# Side-chain swaps in a nanobody against an ABC transporter ATP-binding protein

A tryptophan in a loop is the most distinctive residue of the site examined here, with a broad aromatic face and a ring NH that can donate a hydrogen bond. Around it, loops and strands carry a mix of aromatic, aliphatic and charged side chains. The target is an ABC transporter ATP-binding protein from Gammaproteobacteria, and the binder is a nanobody (VHH).

Target sequence: MKKIINHTLLMFLLFVSKSSFAADTYISGKLVDITSVQQGLLIRIEGYQVPTTCPNPHNWGWMLIPEENKTMISVALAMWTQGKTNATIYTSGTKSGFCQVEQYDPHH

Starting nanobody: QVKLEESGGGLVQAGGSLRLSCAASGSVGEILFGGWFRQAPGKEREFVADIRWSSGSTYYADSVKGRFTIYRDNYKNTVYLQMNSLKPEDTAVYYCNALGTNSLQMYWGQGTQVTVSS

Structure prediction before any mutation:
Amino acid sequence: MKKIINHTLLMFLLFVSKSSFAADTYISGKLVDITSVQQGLLIRIEGYQVPTTCPNPHNWGWMLIPEENKTMISVALAMWTQGKTNATIYTSGTKSGFCQVEQYDPHH
Amino acid sequence: QVKLEESGGGLVQAGGSLRLSCAASGSVGEILFGGWFRQAPGKEREFVADIRWSSGSTYYADSVKGRFTIYRDNYKNTVYLQMNSLKPEDTAVYYCNALGTNSLQMYWGQGTQVTVSS
């Protein structure tokens, strides 16, 4: 009984898991690079991965904190200068061709 | 606009070396980063190395550290990738690319095939 349910449940769980986890709006990692541009602050993490919902994963792993989000930029820079670069980064949509950061959540 | 032209790909035995070149032309003053990605058959395109245009600072994927060197000629608009100690798993199409400041536009070359035989 439970073993037969395992095969059916596994297929169902895999299907549901793909639907649920294929739409992750965040990624966690160590920030390894930044650059300041007129549009805001470009950031990227080790491995150059972006959230799976990001529509442009081939942009060298860059994600954009928009220039108007000054508090978020200040938090990212403050943690960067201290070497405290582990963070969870949430994105929604794109701006200027990069996944737009909605939250920078440092873990230190 | 920036135009990128790759050269230097080819067939080489494992343990051998190749140097890829990427010549940039057009509005090259807008380039922030130049670099290389590669794509093996059936795999997604992956980062290899980049170089910050102004400072020459470099960054490498872990799989190529110590074997590959990216560099730029100070007076040429050309980025080089020196590939040493080549392995069969380095076999891929290598794409030069650049990130520009103007609208943060990404530029791609046509790709050059590198094949490493065992």

All structures and effects on binding are computed from a model's assessment of the predicted interface, and none is measured. In each round, a script makes a swap in the running best, and the variant is compared with that design. Residues are numbered sequentially along each chain, with no antibody numbering scheme. At the outset, the nanobody cannot be placed on the target with confidence.

## The CDR3 loop

Round 1 tests L99K in CDR3, and the swap is computed to be unfavorable. It replaces a branched hydrophobic side chain with a longer, positively charged one. Neither design has a reliable position on the target, so contacts cannot explain the difference. The starting design remains the running best.

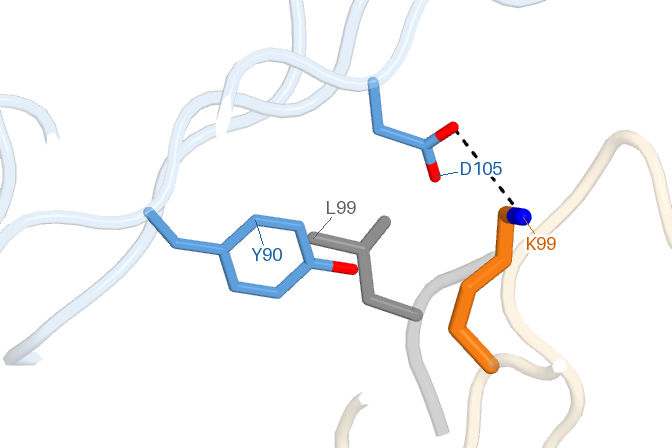
L99K with the old binder laid onto the new pose, showing the old side chain in gray, the new one in orange, and target residues Tyr90 and Asp105 in blue. The close-ups each come from a single predicted structure, whose polar contacts are dashed; a bond that most other predictions lack is treated as absent in the text.

In round 2, T101K in the same loop is computed to be favorable. The nanobody now takes up a confidently predicted position, in which its Lys101 just grazes target Gln39. Lysine reaches farther than threonine and tolerates solvent well, which may suit a polar edge of the site, but so faint a contact does not account for the gain. T101K is carried forward.

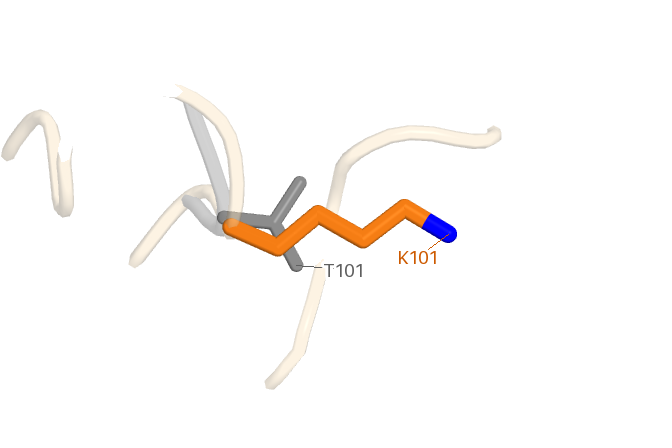
Close-up of T101K, with no target residue near enough to be drawn.

Round 3 applies L99K to the design containing Lys101, where it is computed to be strongly unfavorable. In the running best, binder Leu99 rests against target Trp62 and Phe98, whereas the lysine variant can no longer be placed reliably. The likely cost is that a charged group must give up water to sit in an aromatic patch better matched by leucine. Lysine fares worse in both backgrounds, and Leu99 stays.

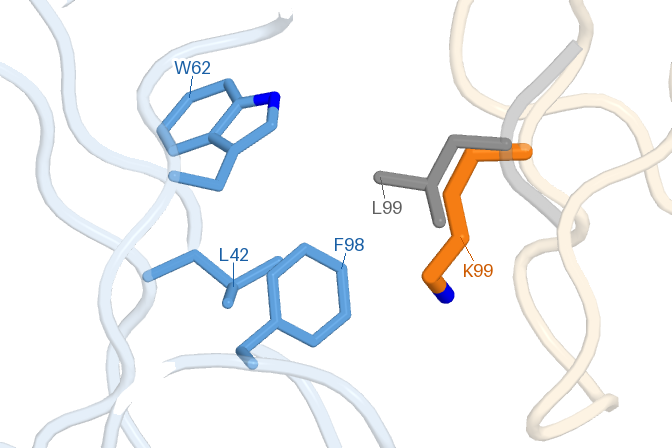
L99K with the variant laid onto the earlier design's pose, beside target Leu42, Trp62 and Phe98.

## Across the three binding loops

D50A, the CDR2 swap of round 4, is computed to be strongly unfavorable. Binder Asp50 forms a salt bridge with target Arg44, and with alanine in its place the model finds no convincing arrangement of the complex. A methyl group can neither balance the arginine's charge nor fill the space that aspartate occupies, and either deficit could contribute. The running best keeps Asp50.

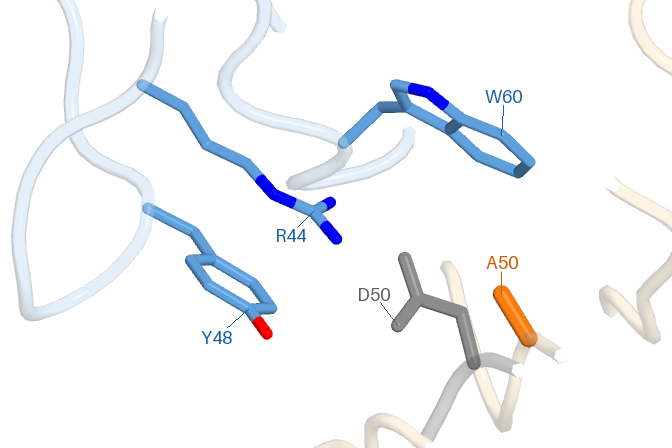
Close-up of D50A with target Arg44, Tyr48 and Trp60.

Round 5 brings G34V in CDR1, which is computed to be favorable. Binder Gly34 has no consistent contact with the target, while Val34 lightly brushes target Trp60. Valine adds a little nonpolar surface near the indole ring and restricts a backbone that glycine leaves flexible. Since the contact is marginal, a steadier loop may be part of the benefit. The running best now carries G34V+T101K.

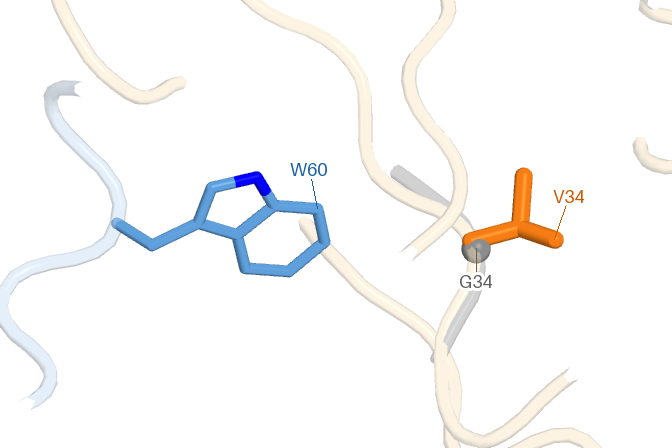
Close-up of G34V with target Trp60.

In round 6, the CDR3 swap N102M is computed to be roughly neutral. Binder Asn102 makes no lasting contact, and Met102 forms a hydrogen bond to target Gln39 through its backbone. Such a bond does not call on the methionine side chain, which may be why exchanging a polar group for a nonpolar one matters so little. A new contact need not mean a better design, and the swap is not kept.

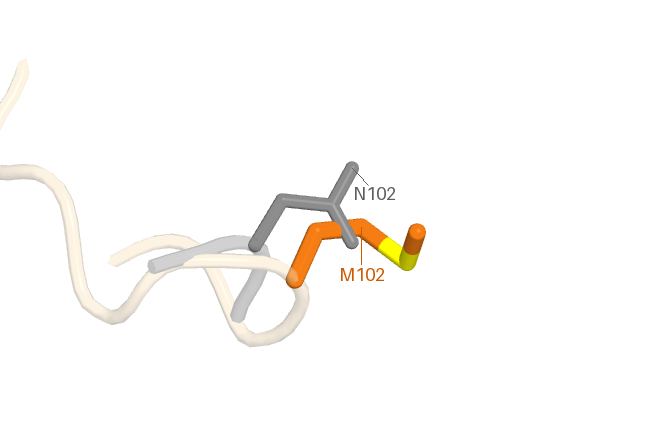
Close-up of N102M, where no target residue lies close enough to be shown.

For round 7 the swap is Y59V in CDR2, and it is computed to be unfavorable. Binder Tyr59 lies against target Tyr48, and valine keeps that same partner. The difference probably lies in the quality of the contact, since a small branched side chain covers less of an aromatic ring than tyrosine can and has no hydroxyl for hydrogen bonding. Tyr59 is retained.

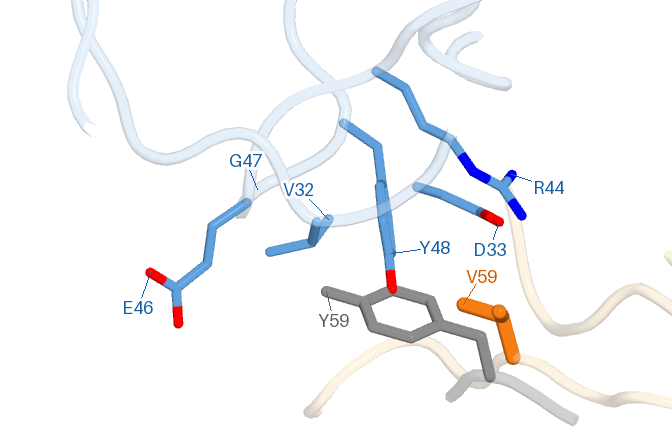
Close-up of Y59V with target Val32, Asp33, Arg44, Glu46, Gly47 and Tyr48.

## The CDR1 face

Round 8 introduces G35R, computed to be strongly unfavorable. Binder Gly35 sits just within reach of target Trp60, and the arginine variant has no dependable placement. A glycine near the target can look like an opening for a larger residue, but there may be little room here for a long, charged side chain, either against the tryptophan or within the nanobody itself. Gly35 stays.

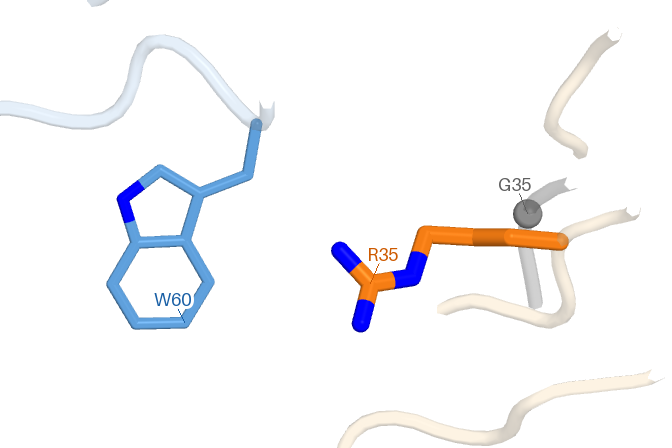
Close-up of G35R with target Trp60.

V34M, in round 9, is computed to be unfavorable. Binder Met34 skims target Trp60 much as Val34 does, but the neighboring binder residue, Phe33, loses its packing against target Thr35. This suggests that position 34 acts partly by positioning its neighbor. Compact, beta-branched valine may hold the loop better than either glycine or the longer, more flexible methionine, and it remains in the running best.

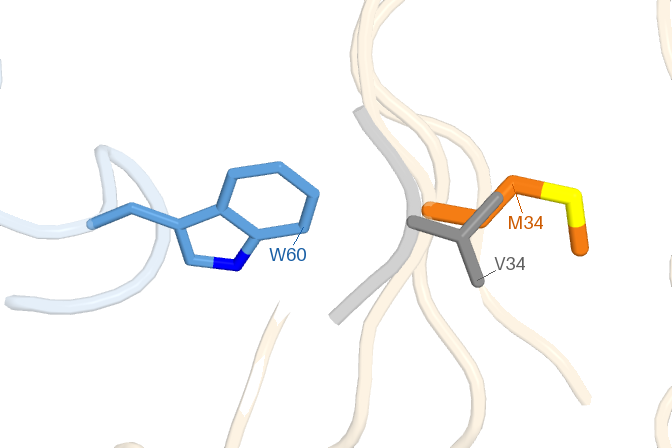
Close-up of V34M with target Trp60.

In round 10, L32W is computed to be strongly unfavorable. Binder Leu32 makes only glancing contact with target Val37, yet with tryptophan the predicted binding arrangement becomes uncertain. Both side chains are hydrophobic, so size or shape is the more plausible problem: the rigid indole may crowd the target strand or disturb CDR1. The swap is discarded.

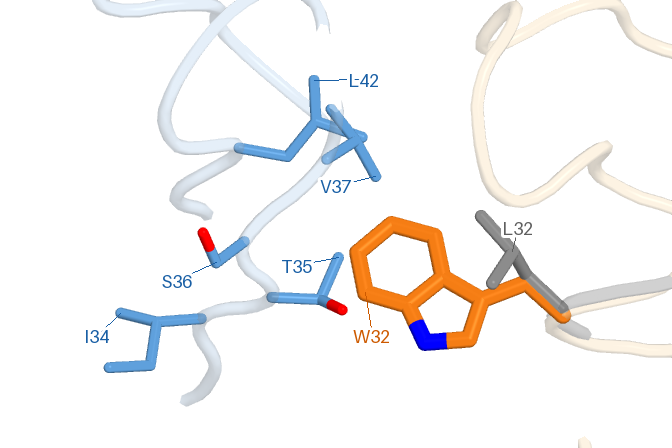
L32W with the variant laid onto the earlier design's pose, beside target Ile34, Thr35, Ser36, Val37 and Leu42.

Round 11 makes the swap F33G, and the change is computed to be strongly unfavorable. Binder Phe33 nestles against target Thr35, Trp60 and Trp62, whereas the glycine variant cannot be positioned with any assurance. The phenyl ring spans a strand and the tryptophan-bearing loop of the target. Removing it presumably empties that space and also loosens CDR1. Phe33 is kept.

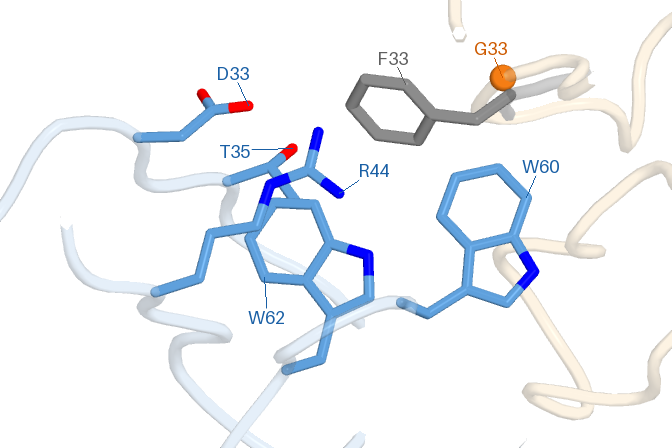
Close-up of F33G with target Asp33, Thr35, Arg44, Trp60 and Trp62.

## The CDR3 and CDR2 contact surfaces

The CDR3 swap L104Q is computed to be strongly unfavorable in round 12. Binder Leu104 fits against a mostly nonpolar patch formed by target Val37, Gln39, Leu42 and Phe98. With glutamine, confidence in the nanobody's placement is lost. The two side chains are broadly similar in size, so the probable difficulty is burying a polar amide among hydrocarbon groups. Leu104 remains.

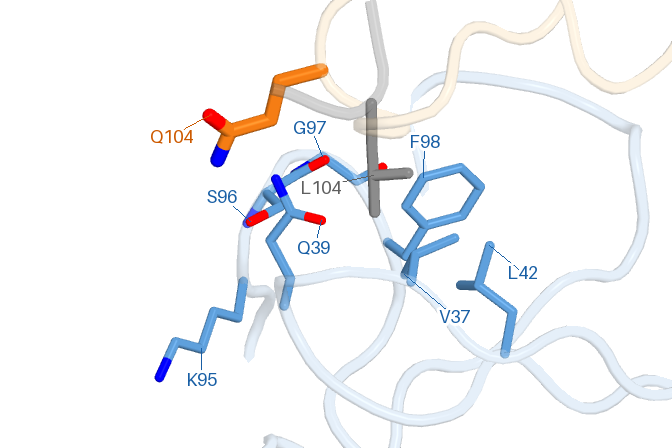
L104Q with the variant laid onto the earlier design's pose, among target residues including Val37, Gln39, Leu42 and Phe98.

Round 13 tests D50P in CDR2, which is computed to be unfavorable. Binder Asp50 pairs with target Arg44 and also leans on target Trp60. Proline gives up the salt bridge but packs against target Tyr48 and Trp60. That packing may explain why the penalty is milder than for alanine, although the two swaps are made in different backgrounds. Both results point to a preference for the negative charge, and Asp50 stays.

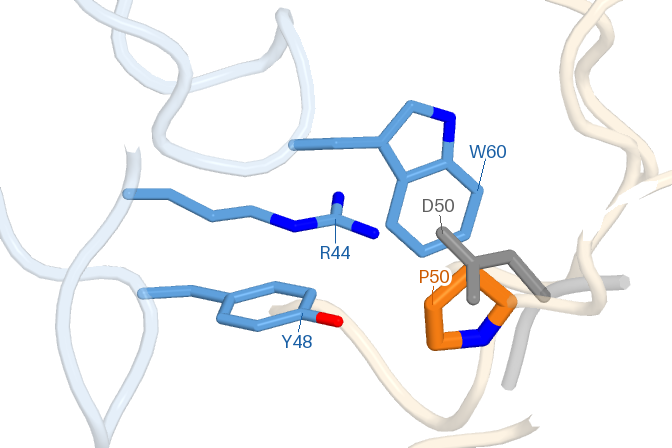
Close-up of D50P with target Arg44, Tyr48 and Trp60.

In round 14, N97R at the base of CDR3 is computed to be strongly favorable. Binder Asn97 hydrogen-bonds to target Trp60 and packs against it. Arg97 keeps the packing, extends it to target His58, and hydrogen-bonds to the His58 backbone instead.

Arginine's length seems to let it lie along more of this target loop, where its flat guanidinium group suits both aromatic rings and backbone carbonyls. The contrast with G35R, also near Trp60, suggests that the benefit depends on where the side chain starts. The running best becomes G34V+N97R+T101K.

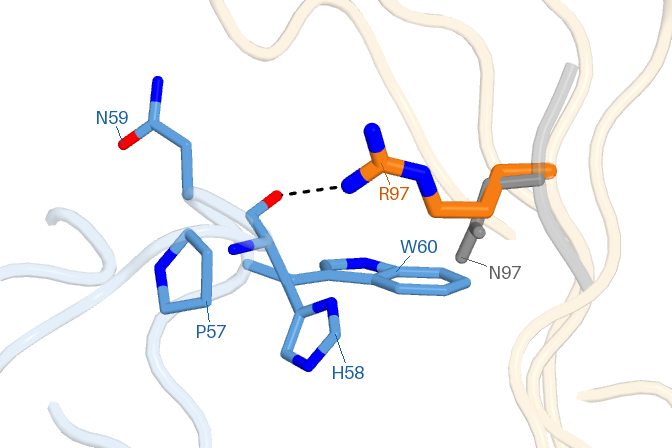
Close-up of N97R with target Pro57, His58, Asn59 and Trp60.

## The surface around target Val37

L104I, the CDR3 swap of round 15, is computed to be unfavorable. Like leucine, binder Ile104 contacts target Val37, Gln39 and Phe98, but it trades target Leu42 for Leu64. Isoleucine has the same volume and branches closer to the backbone, so the patch appears sensitive to shape as well as polarity. The penalty is smaller than with glutamine, as expected for a side chain that stays hydrophobic. Leu104 is retained.

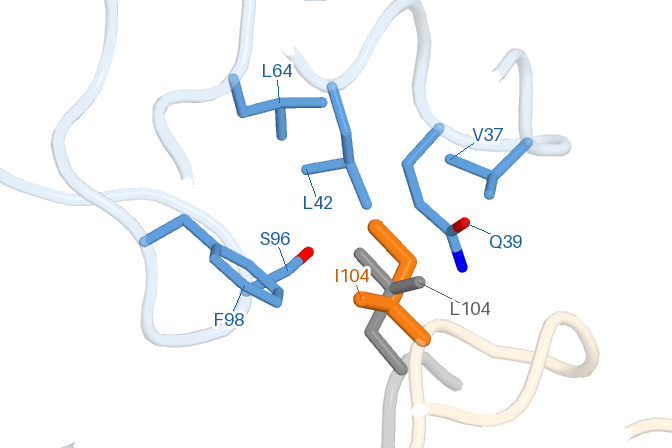
Close-up of L104I with target Val37, Gln39, Leu42, Leu64, Ser96 and Phe98.

Round 16 places L32V in CDR1, where it is computed to be strongly unfavorable. The light contact of binder Leu32 with target Val37 gives way to packing of Val32 against target Thr35. At the same time, binder Phe33 loses its packing against target Asp33 and Thr35, so the new contact apparently comes at a neighbor's expense. With both a larger and a smaller replacement faring badly, leucine probably has the dimensions that keep CDR1 in register. The swap is not kept.

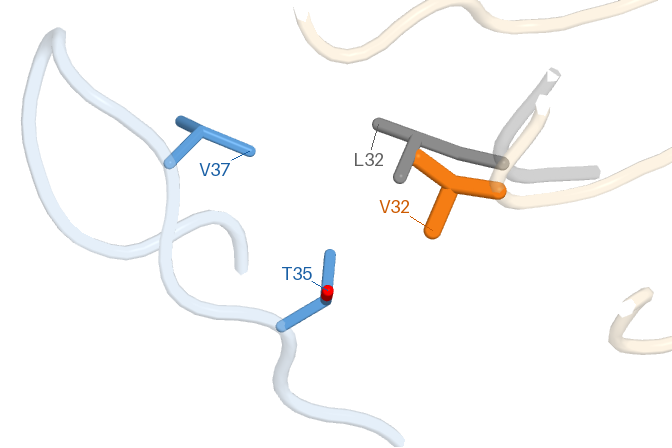
Close-up of L32V with target Thr35 and Val37.

## The whole interface

The best design overall is G34V+N97R+T101K. Relative to the start it is computed to be strongly favorable, and its interface is predicted with confidence.

Final nanobody: QVKLEESGGGLVQAGGSLRLSCAASGSVGEILFVGWFRQAPGKEREFVADIRWSSGSTYYADSVKGRFTIYRDNYKNTVYLQMNSLKPEDTAVYYCRALGKNSLQMYWGQGTQVTVSS

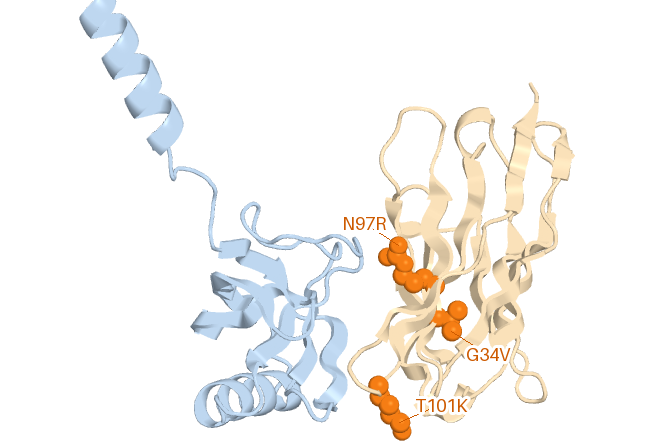
The whole final complex, with the target in pale blue, the binder in pale orange, and the side chains that differ from the start as orange spheres.

The predictions favor a binder that surrounds target Trp60. Binder Phe33, Leu99 and Met106, together with framework Phe37 and Phe47, supply aromatic and aliphatic surface around it. Arginine at binder position 97 adds packing and a hydrogen bond to the backbone of target His58, while the backbone of framework Arg45 bonds to target Asn59. The roles of Met106 and the framework residues rest on the modelled structure alone, since no swap tests them.

On the charged side of the site, the predictions favor complementary residues in CDR2. Binder Asp50 pairs with target Arg44 and hydrogen-bonds to Tyr48 and Trp60. Binder Arg52, also untested, pairs with target Asp33 and bonds to the Ile34 backbone. Tyrosine at binder position 59 offers both packing against target Tyr48 and a hydrogen bond to the Gly47 backbone.

Around target Phe98, the preferred binder side chains are leucines at positions 99 and 104, with Lys101 favored over threonine at the edge for reasons the contacts leave open. In CDR1, Leu32, Val34 and Gly35 make little direct contact, yet their size appears to matter. For predicted binding, the changes to avoid are charged or polar groups in place of the CDR3 leucines, altered branching at 104, loss of the acid at 50 or the rings at 33 and 59, a long side chain at 34 or 35, and a larger or smaller one at 32.